# Side chains at the interface of a minibinder and a bacterial monooxygenase

The target was a bacterial antibiotic biosynthesis monooxygenase.

Target sequence: MIARIWRGTVREADKDIYYEYLQKTGLKEYADTPGNRGVHTLRRIADGKCEFLLLTLWDSWEAIKAFAGPDYEKAVYYPEDDKYLVDRGPKVDHYEVLKS

Starting minibinder: QDIFSFIIKLSRKVRQLAARVEVKNDKKSIKLLKKLSKKFGDVDGYLMALFELEAAKGPDYEKEYAETLKEAQKAMKEADKLIAELEKELASN

Co-folded model of the target and the binder:
Amino acid sequence: MIARIWRGTVREADKDIYYEYLQKTGLKEYADTPGNRGVHTLRRIADGKCEFLLLTLWDSWEAIKAFAGPDYEKAVYYPEDDKYLVDRGPKVDHYEVLKS
Amino acid sequence: QDIFSFIIKLSRKVRQLAARVEVKNDKKSIKLLKKLSKKFGDVDGYLMALFELEAAKGPDYEKEYAETLKEAQKAMKEADKLIAELEKELASN
């Protein structure tokens, strides 16, 4: 099992509308994608900003590549993400999941 | 609803077609993909505007929502047309 981690930061005032947007776009897409085993949506508020962390769980690298394409370290964005995100990483991090 | 499910299907379709355009790398497919990507932005922008209207529920809510929904539906039809055109172009030699 592989964890694919995305981070993005919005203005604190936008934290709720952006979460609703995620629920209709990225989060819904994860739920509908073969080989996705779930997503944990986390947020942290500091210094007038809200950082989102999407911890997504996947069966295989093949499932991730089918979702994200051959350049799988690149994040998948919807166009309106640009309106809200004030900070985003250049890459999406991947980790092997160990059951400890 | 079908409107919100459309944006997810559109996102997947744009990613799939972009990969095919990259392989074929011809001017006509690249131009069609650029038009489709712009229309994808239009559809997503209208759907986000619908979310904002629903959250605010201002005095003109029903009128603005109906107008925005009409524009979203028009953009959705245009996106479907561009998808069909691009798929046809990608199937040709």
């Amino acid at each position: 099992m592989i964890a694919r981690i995305w981070r993005g930061t919005v203005r604190e005032a936008d934290k709720d509308i952006y979460y609703e947007y995620l629920q209709k776009t990225g989060l819904k897409e994860y739920a509908d994608t073969p080989g996705n085993r779930g997503v944990h949506t986390l947020r942290r508020i500091a210094d007038g900003k809200c950082e989102f962390l999407l911890l997504t769980l996947w069966d295989s690298w093949e499932a991730i590549k089918a979702f994200a394409g051959p350049d799988y370290e690149k994040a998948v964005y919807y166009p309106e993400d640009d309106k809200y995100l004030v900070d985003r990483g250049p890459k999406v991090d991947h980790y092997e999941v160990l059951k400890s | 609803q079908d409107i919100f499910s459309f944006i997810i299907k559109l996102s997947r379709k744009v990613r799939q077609l972009a990969a095919r355009v990259e392989v074929k790398n011809d001017k006509k497919s690249i131009k069609l993909l650029k038009k489709l990507s712009k229309k994808f932005g239009d559809v997503d922008g209208y759907l986000m505007a619908l979310f904002e209207l629903e959250a605010a529920k201002g005095p003109d809510y029903e009128k603005e929502y109906a107008e925005t929904l009409k524009e979203a539906q028009k953009a959705m039809k245009e996106a479907d047309k561009l998808i069909a055109e691009l798929e046809k172009e990608l199937a040709s030699n």

All structures and binding effects described here came from computation rather than experiment.

## Helix 1 and the target's E29

The first mutant, I8P, ranked better than the starting design. In the binder's first helix, proline lay against target K28 and E29, as isoleucine had. Binder S11 gained a hydrogen bond to E29, while binder R12 lost its salt bridge, backbone hydrogen bond and packing with that residue. Proline usually strains a helix, but here it may have adjusted the helix's approach to E29. This mutant became the parent sequence.

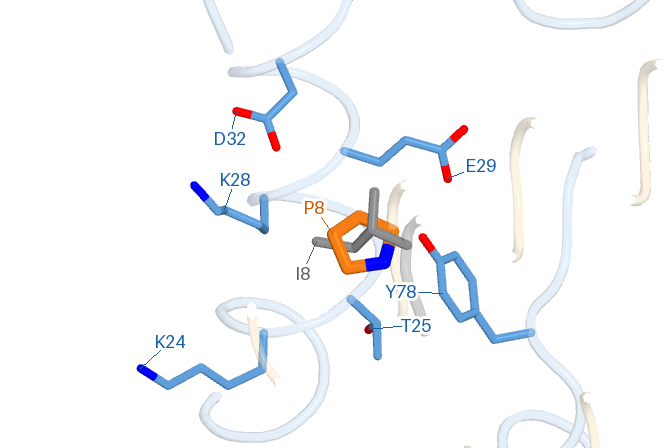
I8P near target K28 and E29, with the old side chain in gray, the new one in orange and target residues in blue. In every panel, a dashed line is a polar contact in that particular model; the discussion ignores those that don't recur across predictions.

Combining I7M, S11H, L47K and F51E made the predicted affinity far lower. In the parent sequence, I7 and S11 rested on target Y78, and L47 and F51 on target Y21. The mutant could not be placed reliably. Crowding at one tyrosine or new charges at the other were both plausible causes.

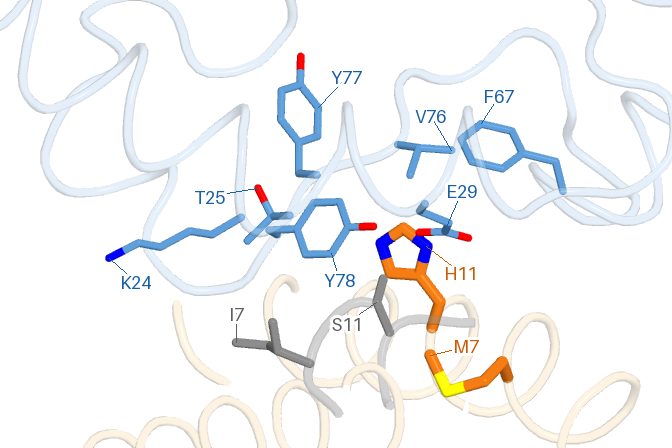
S11H and I7M beside target E29, V76 and Y78.

R15I with D44G also ranked far worse. Binder R15 had formed a salt bridge with target E29 and a hydrogen bond to the backbone of target F67, whereas isoleucine kept only a contact with target V76. In the binder's second helix, glycine gave up D44's hydrogen bonds to target Y21 and the E80 backbone. Either set of polar losses could have been responsible.

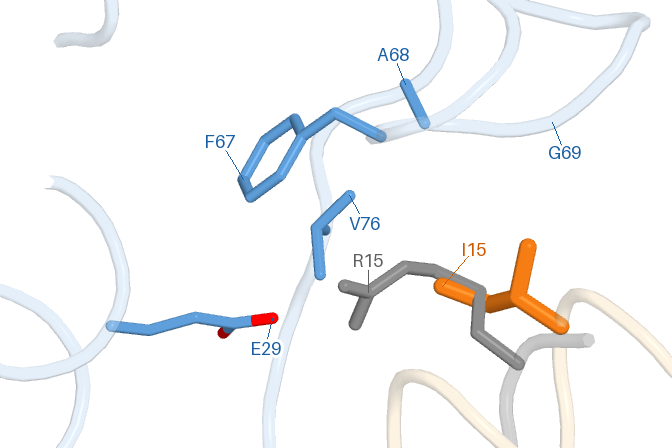
R15I among target E29, F67 and V76.

A mutant carrying P8V, R12A, D44N and E52L was predicted to bind far worse. It removed the proline, the charge at binder position 44 and binder E52's salt bridge to target K83, while R12 had only grazed the target. Without a trustworthy model of the complex, the cause stayed open.

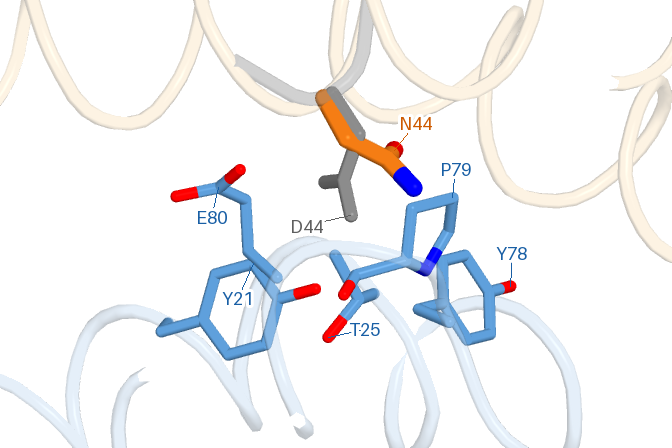
D44N laid onto the parent sequence's pose, near target Y21, P79 and E80.

Together, P8I, S11T, G41V and M48V were expected to hurt greatly, and no dependable binding arrangement emerged. Binder M48 had reached target I17, Y21, E80 and Y84, a span that valine is probably too short to cover. The mutant also added bulk at binder G41, close to target P79, and reversed the earlier proline mutation.

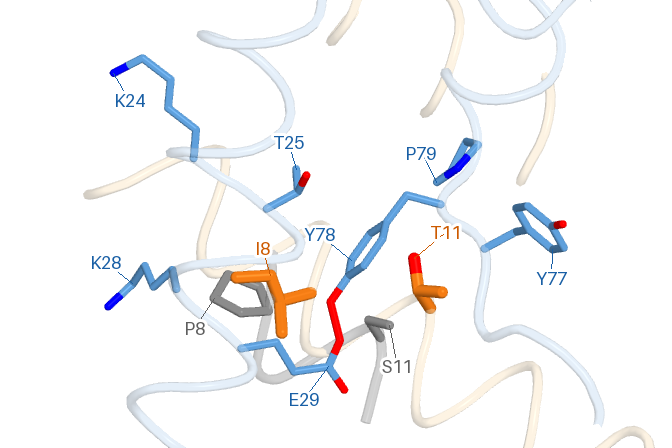
P8I and S11T next to target K28, E29 and Y78.

The pair R12D and F51E ranked far worse, with an uncertain position on the target. Binder R12 had sat near target E29, and binder F51 against target E20, Y21 and K24. Each mutation therefore put a negative charge near a target glutamate, so repulsion may have added to the loss of the phenyl ring.

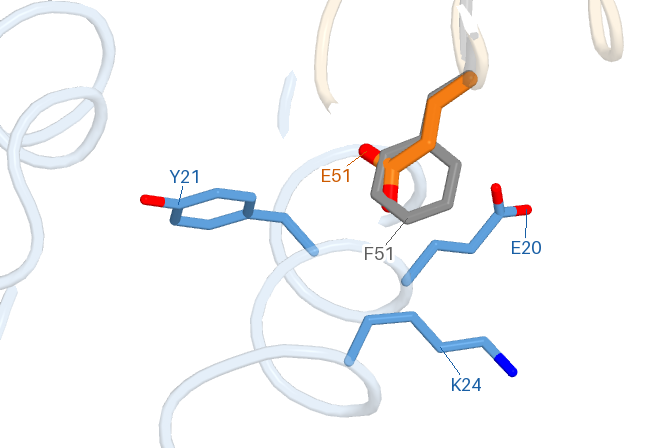
F51E overlaid on the parent sequence's pose, with target E20, Y21 and K24.

Predicted affinity was far lower for I7P, P8V, S11A and F40E. Binder I7, S11 and F40 had all touched target Y78, so the mutant changed much of that ring's surroundings, besides removing the hydroxyl that bonded to target E29. Its modelled complex was too uncertain to show which change mattered.

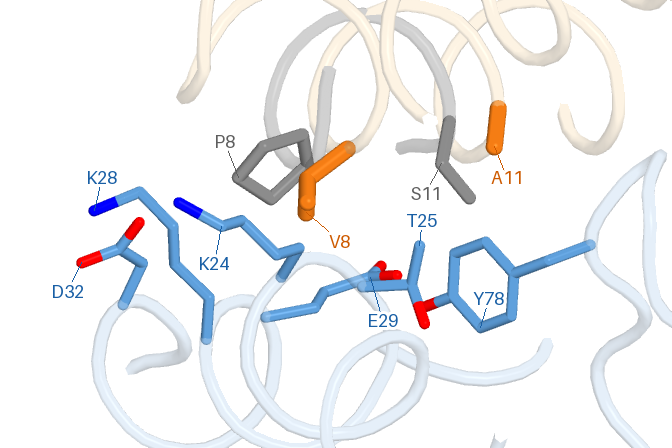
P8V and S11A facing target K28, E29 and Y78.

S5D ranked about the same as the parent sequence. Serine had made no steady contact, while aspartate formed a salt bridge with target K28. Exposed charge pairs often add little because water already solvates them well, which may have applied here. The mutation was not kept.

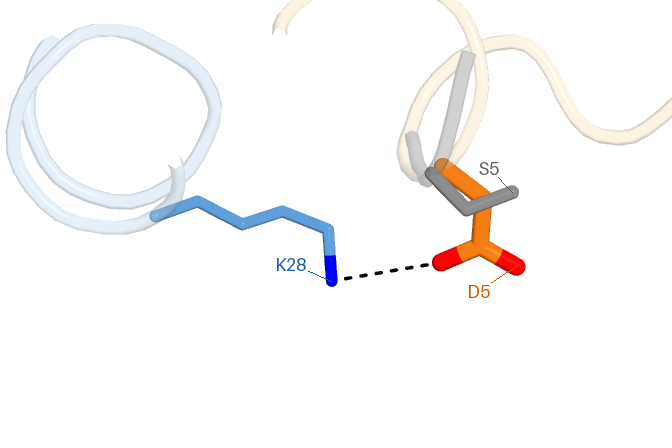
S5D beside target K28.

## Helix 2 along the target's Y21 and Y78

The mutant with R15Y, D44A, G45A and F51H was predicted to bind far worse. It replaced both the arginine that paired with target E29 and the aspartate that bonded to target Y21, and put a more polar ring at binder position 51. Binder G45 had only brushed target E80. No clear docking geometry remained to separate these effects.

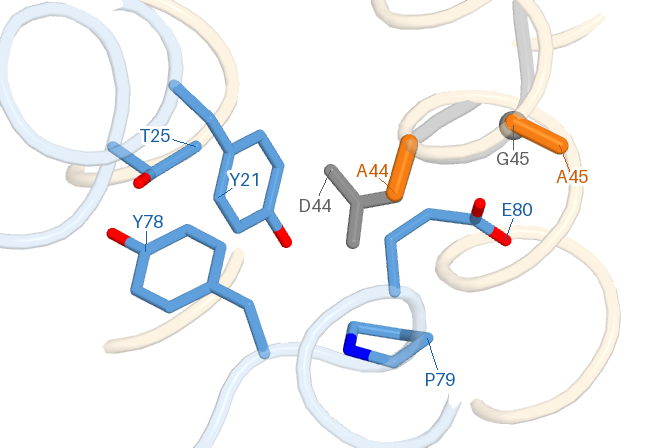
D44A and G45A placed on the parent sequence's pose, near target Y21, P79 and E80.

S37E with L47M ranked better and became the parent sequence. Methionine kept leucine's contact with target Y21 and also reached target K24, while binder position 37 had no steady contact before or after. Elsewhere, binder D44 and M48 lost some packing, and D44 sat close to the like charge of target E80. These mixed changes did not clearly explain the gain, and neither mutation was tested alone.

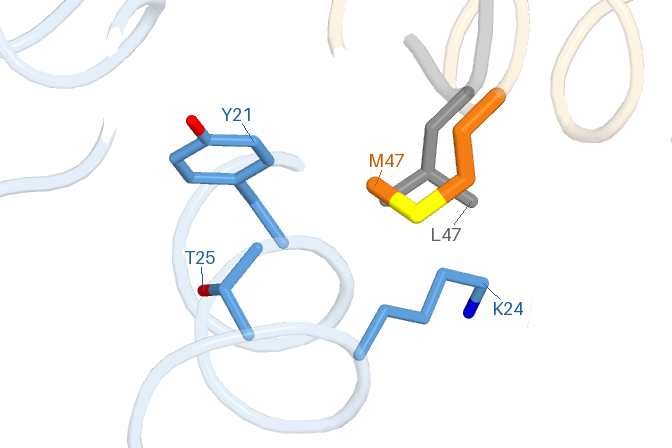
L47M alongside target Y21, K24 and T25.

On its own, F40E was expected to hurt badly. Phenylalanine had covered target Y78 and P79, but glutamate kept only P79. Hydrogen bonds from binder S11 to target E29 and from binder D44 to the target's E80 backbone also disappeared. This suggested that the ring both supplied a nonpolar surface and held its neighbours in place.

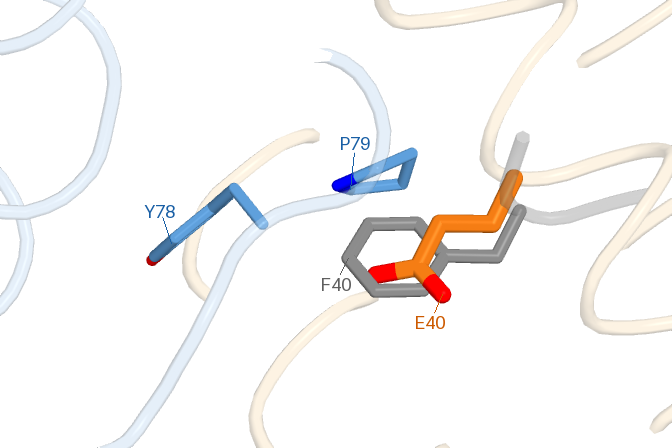
F40E next to target Y78 and P79.

F51I left the predicted affinity essentially unchanged, and the parent sequence stayed as it was. Isoleucine retained phenylalanine's contacts with target I17, E20 and K24 and added Y21. An aromatic ring was apparently unnecessary here, since a smaller hydrophobic side chain could cover the same patch.

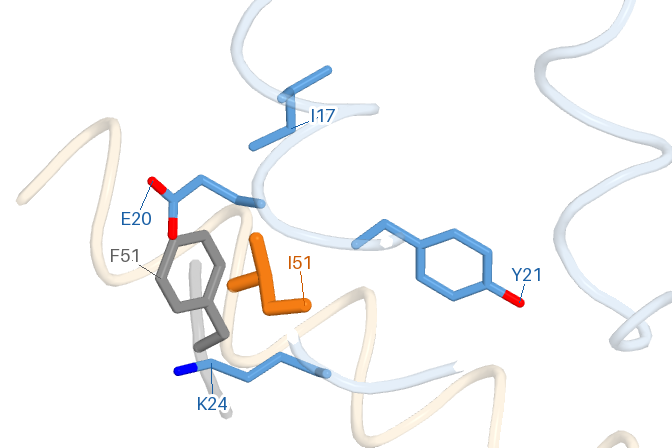
F51I among target I17, E20, Y21 and K24.

R12K, F51I, E52L and E71K together also ranked level with the parent sequence and were not adopted. Binder L52 settled against target I17, which glutamate had only skimmed, but binder M48 lost its own contact there, perhaps an even trade. Binder K12 stayed at the fringe of the interface, and K71, in the third helix, made no steady contact.

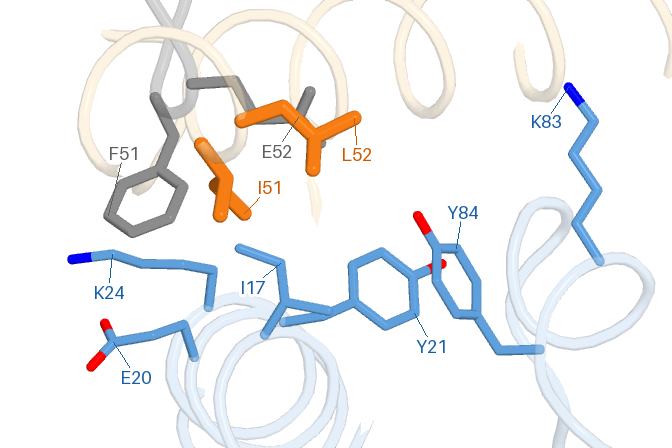
F51I and E52L near target I17, Y21, K24 and Y84.

## Binder position 44 and its neighbours

The single mutation D44L ranked far worse, and the binder no longer had a well-defined placement. Aspartate had hydrogen-bonded to target Y21 and the E80 backbone. Leucine is similar in size, but its side chain can make neither bond. Those bonds seemed to outweigh any relief from removing a negative charge near target E80.

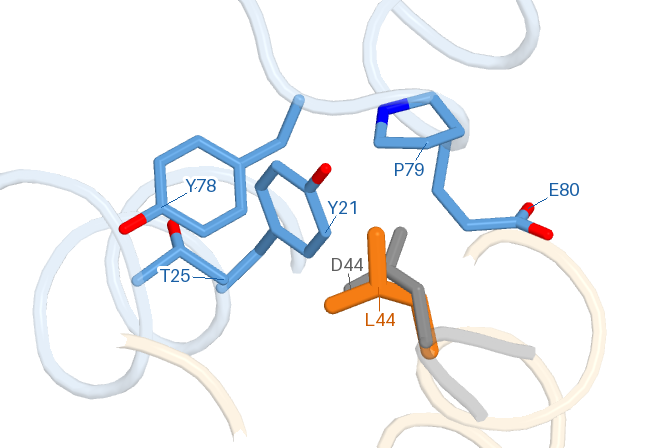
D44L beside target Y21, P79 and E80.

The combination of I7V, M47L, F51I and E52L was predicted to bind better and became the parent sequence. Binder V7 still touched target Y78, and the restored L47 touched target Y21 and K24. Binder I51 added target Y21, and L52 took over target I17 from binder M48. Binder D44 gained packing against target Y78 and E80 and lost its close approach to E80's charge. A better overall fit was a plausible reason, but no single mutation could be credited, especially as F51I and E52L had already appeared in a mutant that ranked no higher.

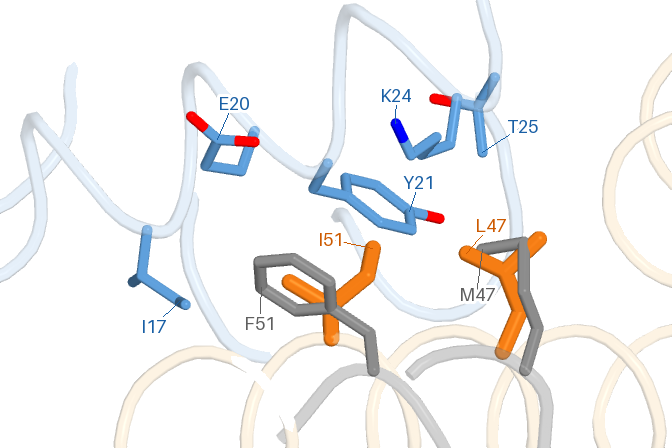
F51I and M47L facing target I17, E20, Y21 and K24.

With D44M and L47E, predicted affinity was far lower and the binding mode was unresolved. Methionine lacked the carboxylate that had bonded to target Y21 and the E80 backbone. Glutamate put a charge where leucine had lain on target Y21 and K24. Either mutation could have upset the fit around that tyrosine.

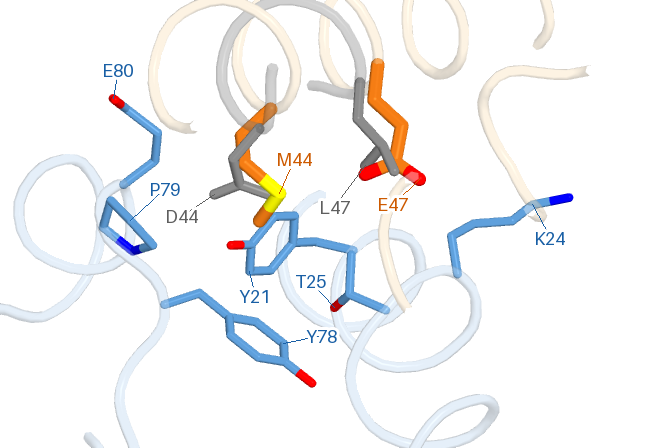
D44M and L47E near target Y21, K24 and E80.

S11A with D44E ranked far worse, although most contacts survived. Alanine still touched target Y78 but lost serine's hydrogen bond to target E29. Glutamate kept aspartate's hydrogen bonds but no longer packed against target E80. The missing hydroxyl or strain from the longer side chain may have been costly, though the contacts only partly accounted for so large a drop.

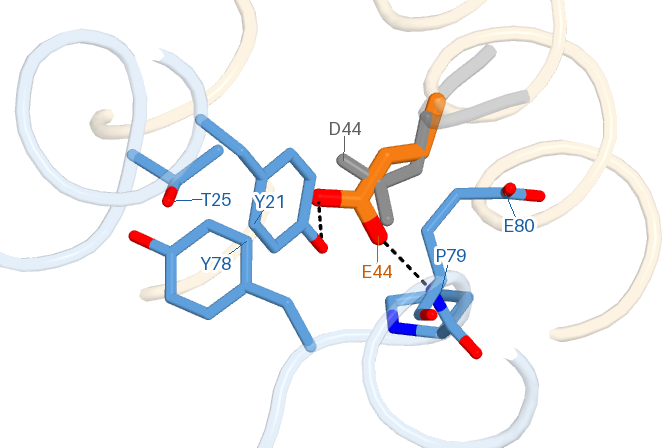
D44E among target Y21, Y78, P79 and E80.

D44Y was predicted to bind far worse as well, and yielded no credible complex. Aspartate had nestled among target Y21, Y78, P79 and E80. Tyrosine can form hydrogen bonds, but its ring was probably too large for this space and its hydroxyl too distant to replace them.

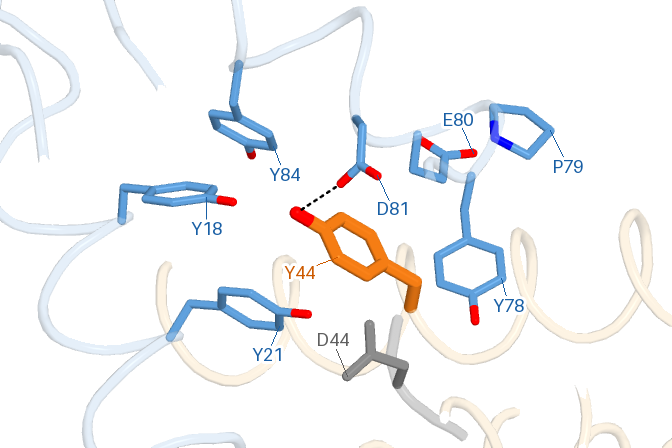
D44Y with target Y21, Y78, P79, E80 and Y84.

## The interface as a whole

The best design carried I7V, I8P, S37E, F51I and E52L. It ranked far better than the start, and its interface was predicted with confidence.

Final minibinder: QDIFSFVPKLSRKVRQLAARVEVKNDKKSIKLLKKLEKKFGDVDGYLMALILLEAAKGPDYEKEYAETLKEAQKAMKEADKLIAELEKELASN

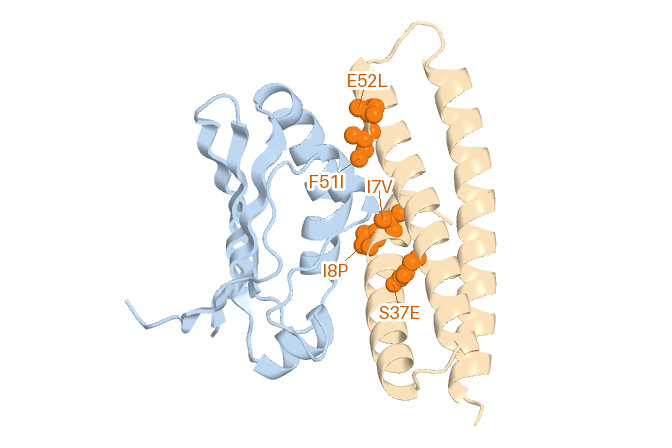
The whole final complex, with the target in pale blue, the binder in pale orange and side chains that differ from the start as orange spheres.

The predictions most clearly favored aspartate at binder position 44, bonding to target Y21 and the E80 backbone, and phenylalanine at position 40, covering target Y78 and P79. Every mutant that replaced either ranked far worse, including the single mutations D44L, D44Y and F40E. Further along helix 2, the best design placed hydrophobic side chains at 47, 48, 51 and 52 over target I17, Y21, K24 and Y84. Leucine or methionine served at 47, and phenylalanine or isoleucine at 51.

On helix 1, the predictions favored proline over isoleucine at position 8 and accepted valine or isoleucine at 7, against target Y78. They also favored keeping binder S11 and R15 as polar partners for target E29, although those residues changed only alongside others.

The changes to avoid, by these predictions, were a nonpolar or bulky residue at binder position 44 and a negative charge at 40. Charges at 47 and 51 also looked unfavorable, on the weaker evidence of combined mutations, and an extra salt bridge to target K28 brought no predicted benefit.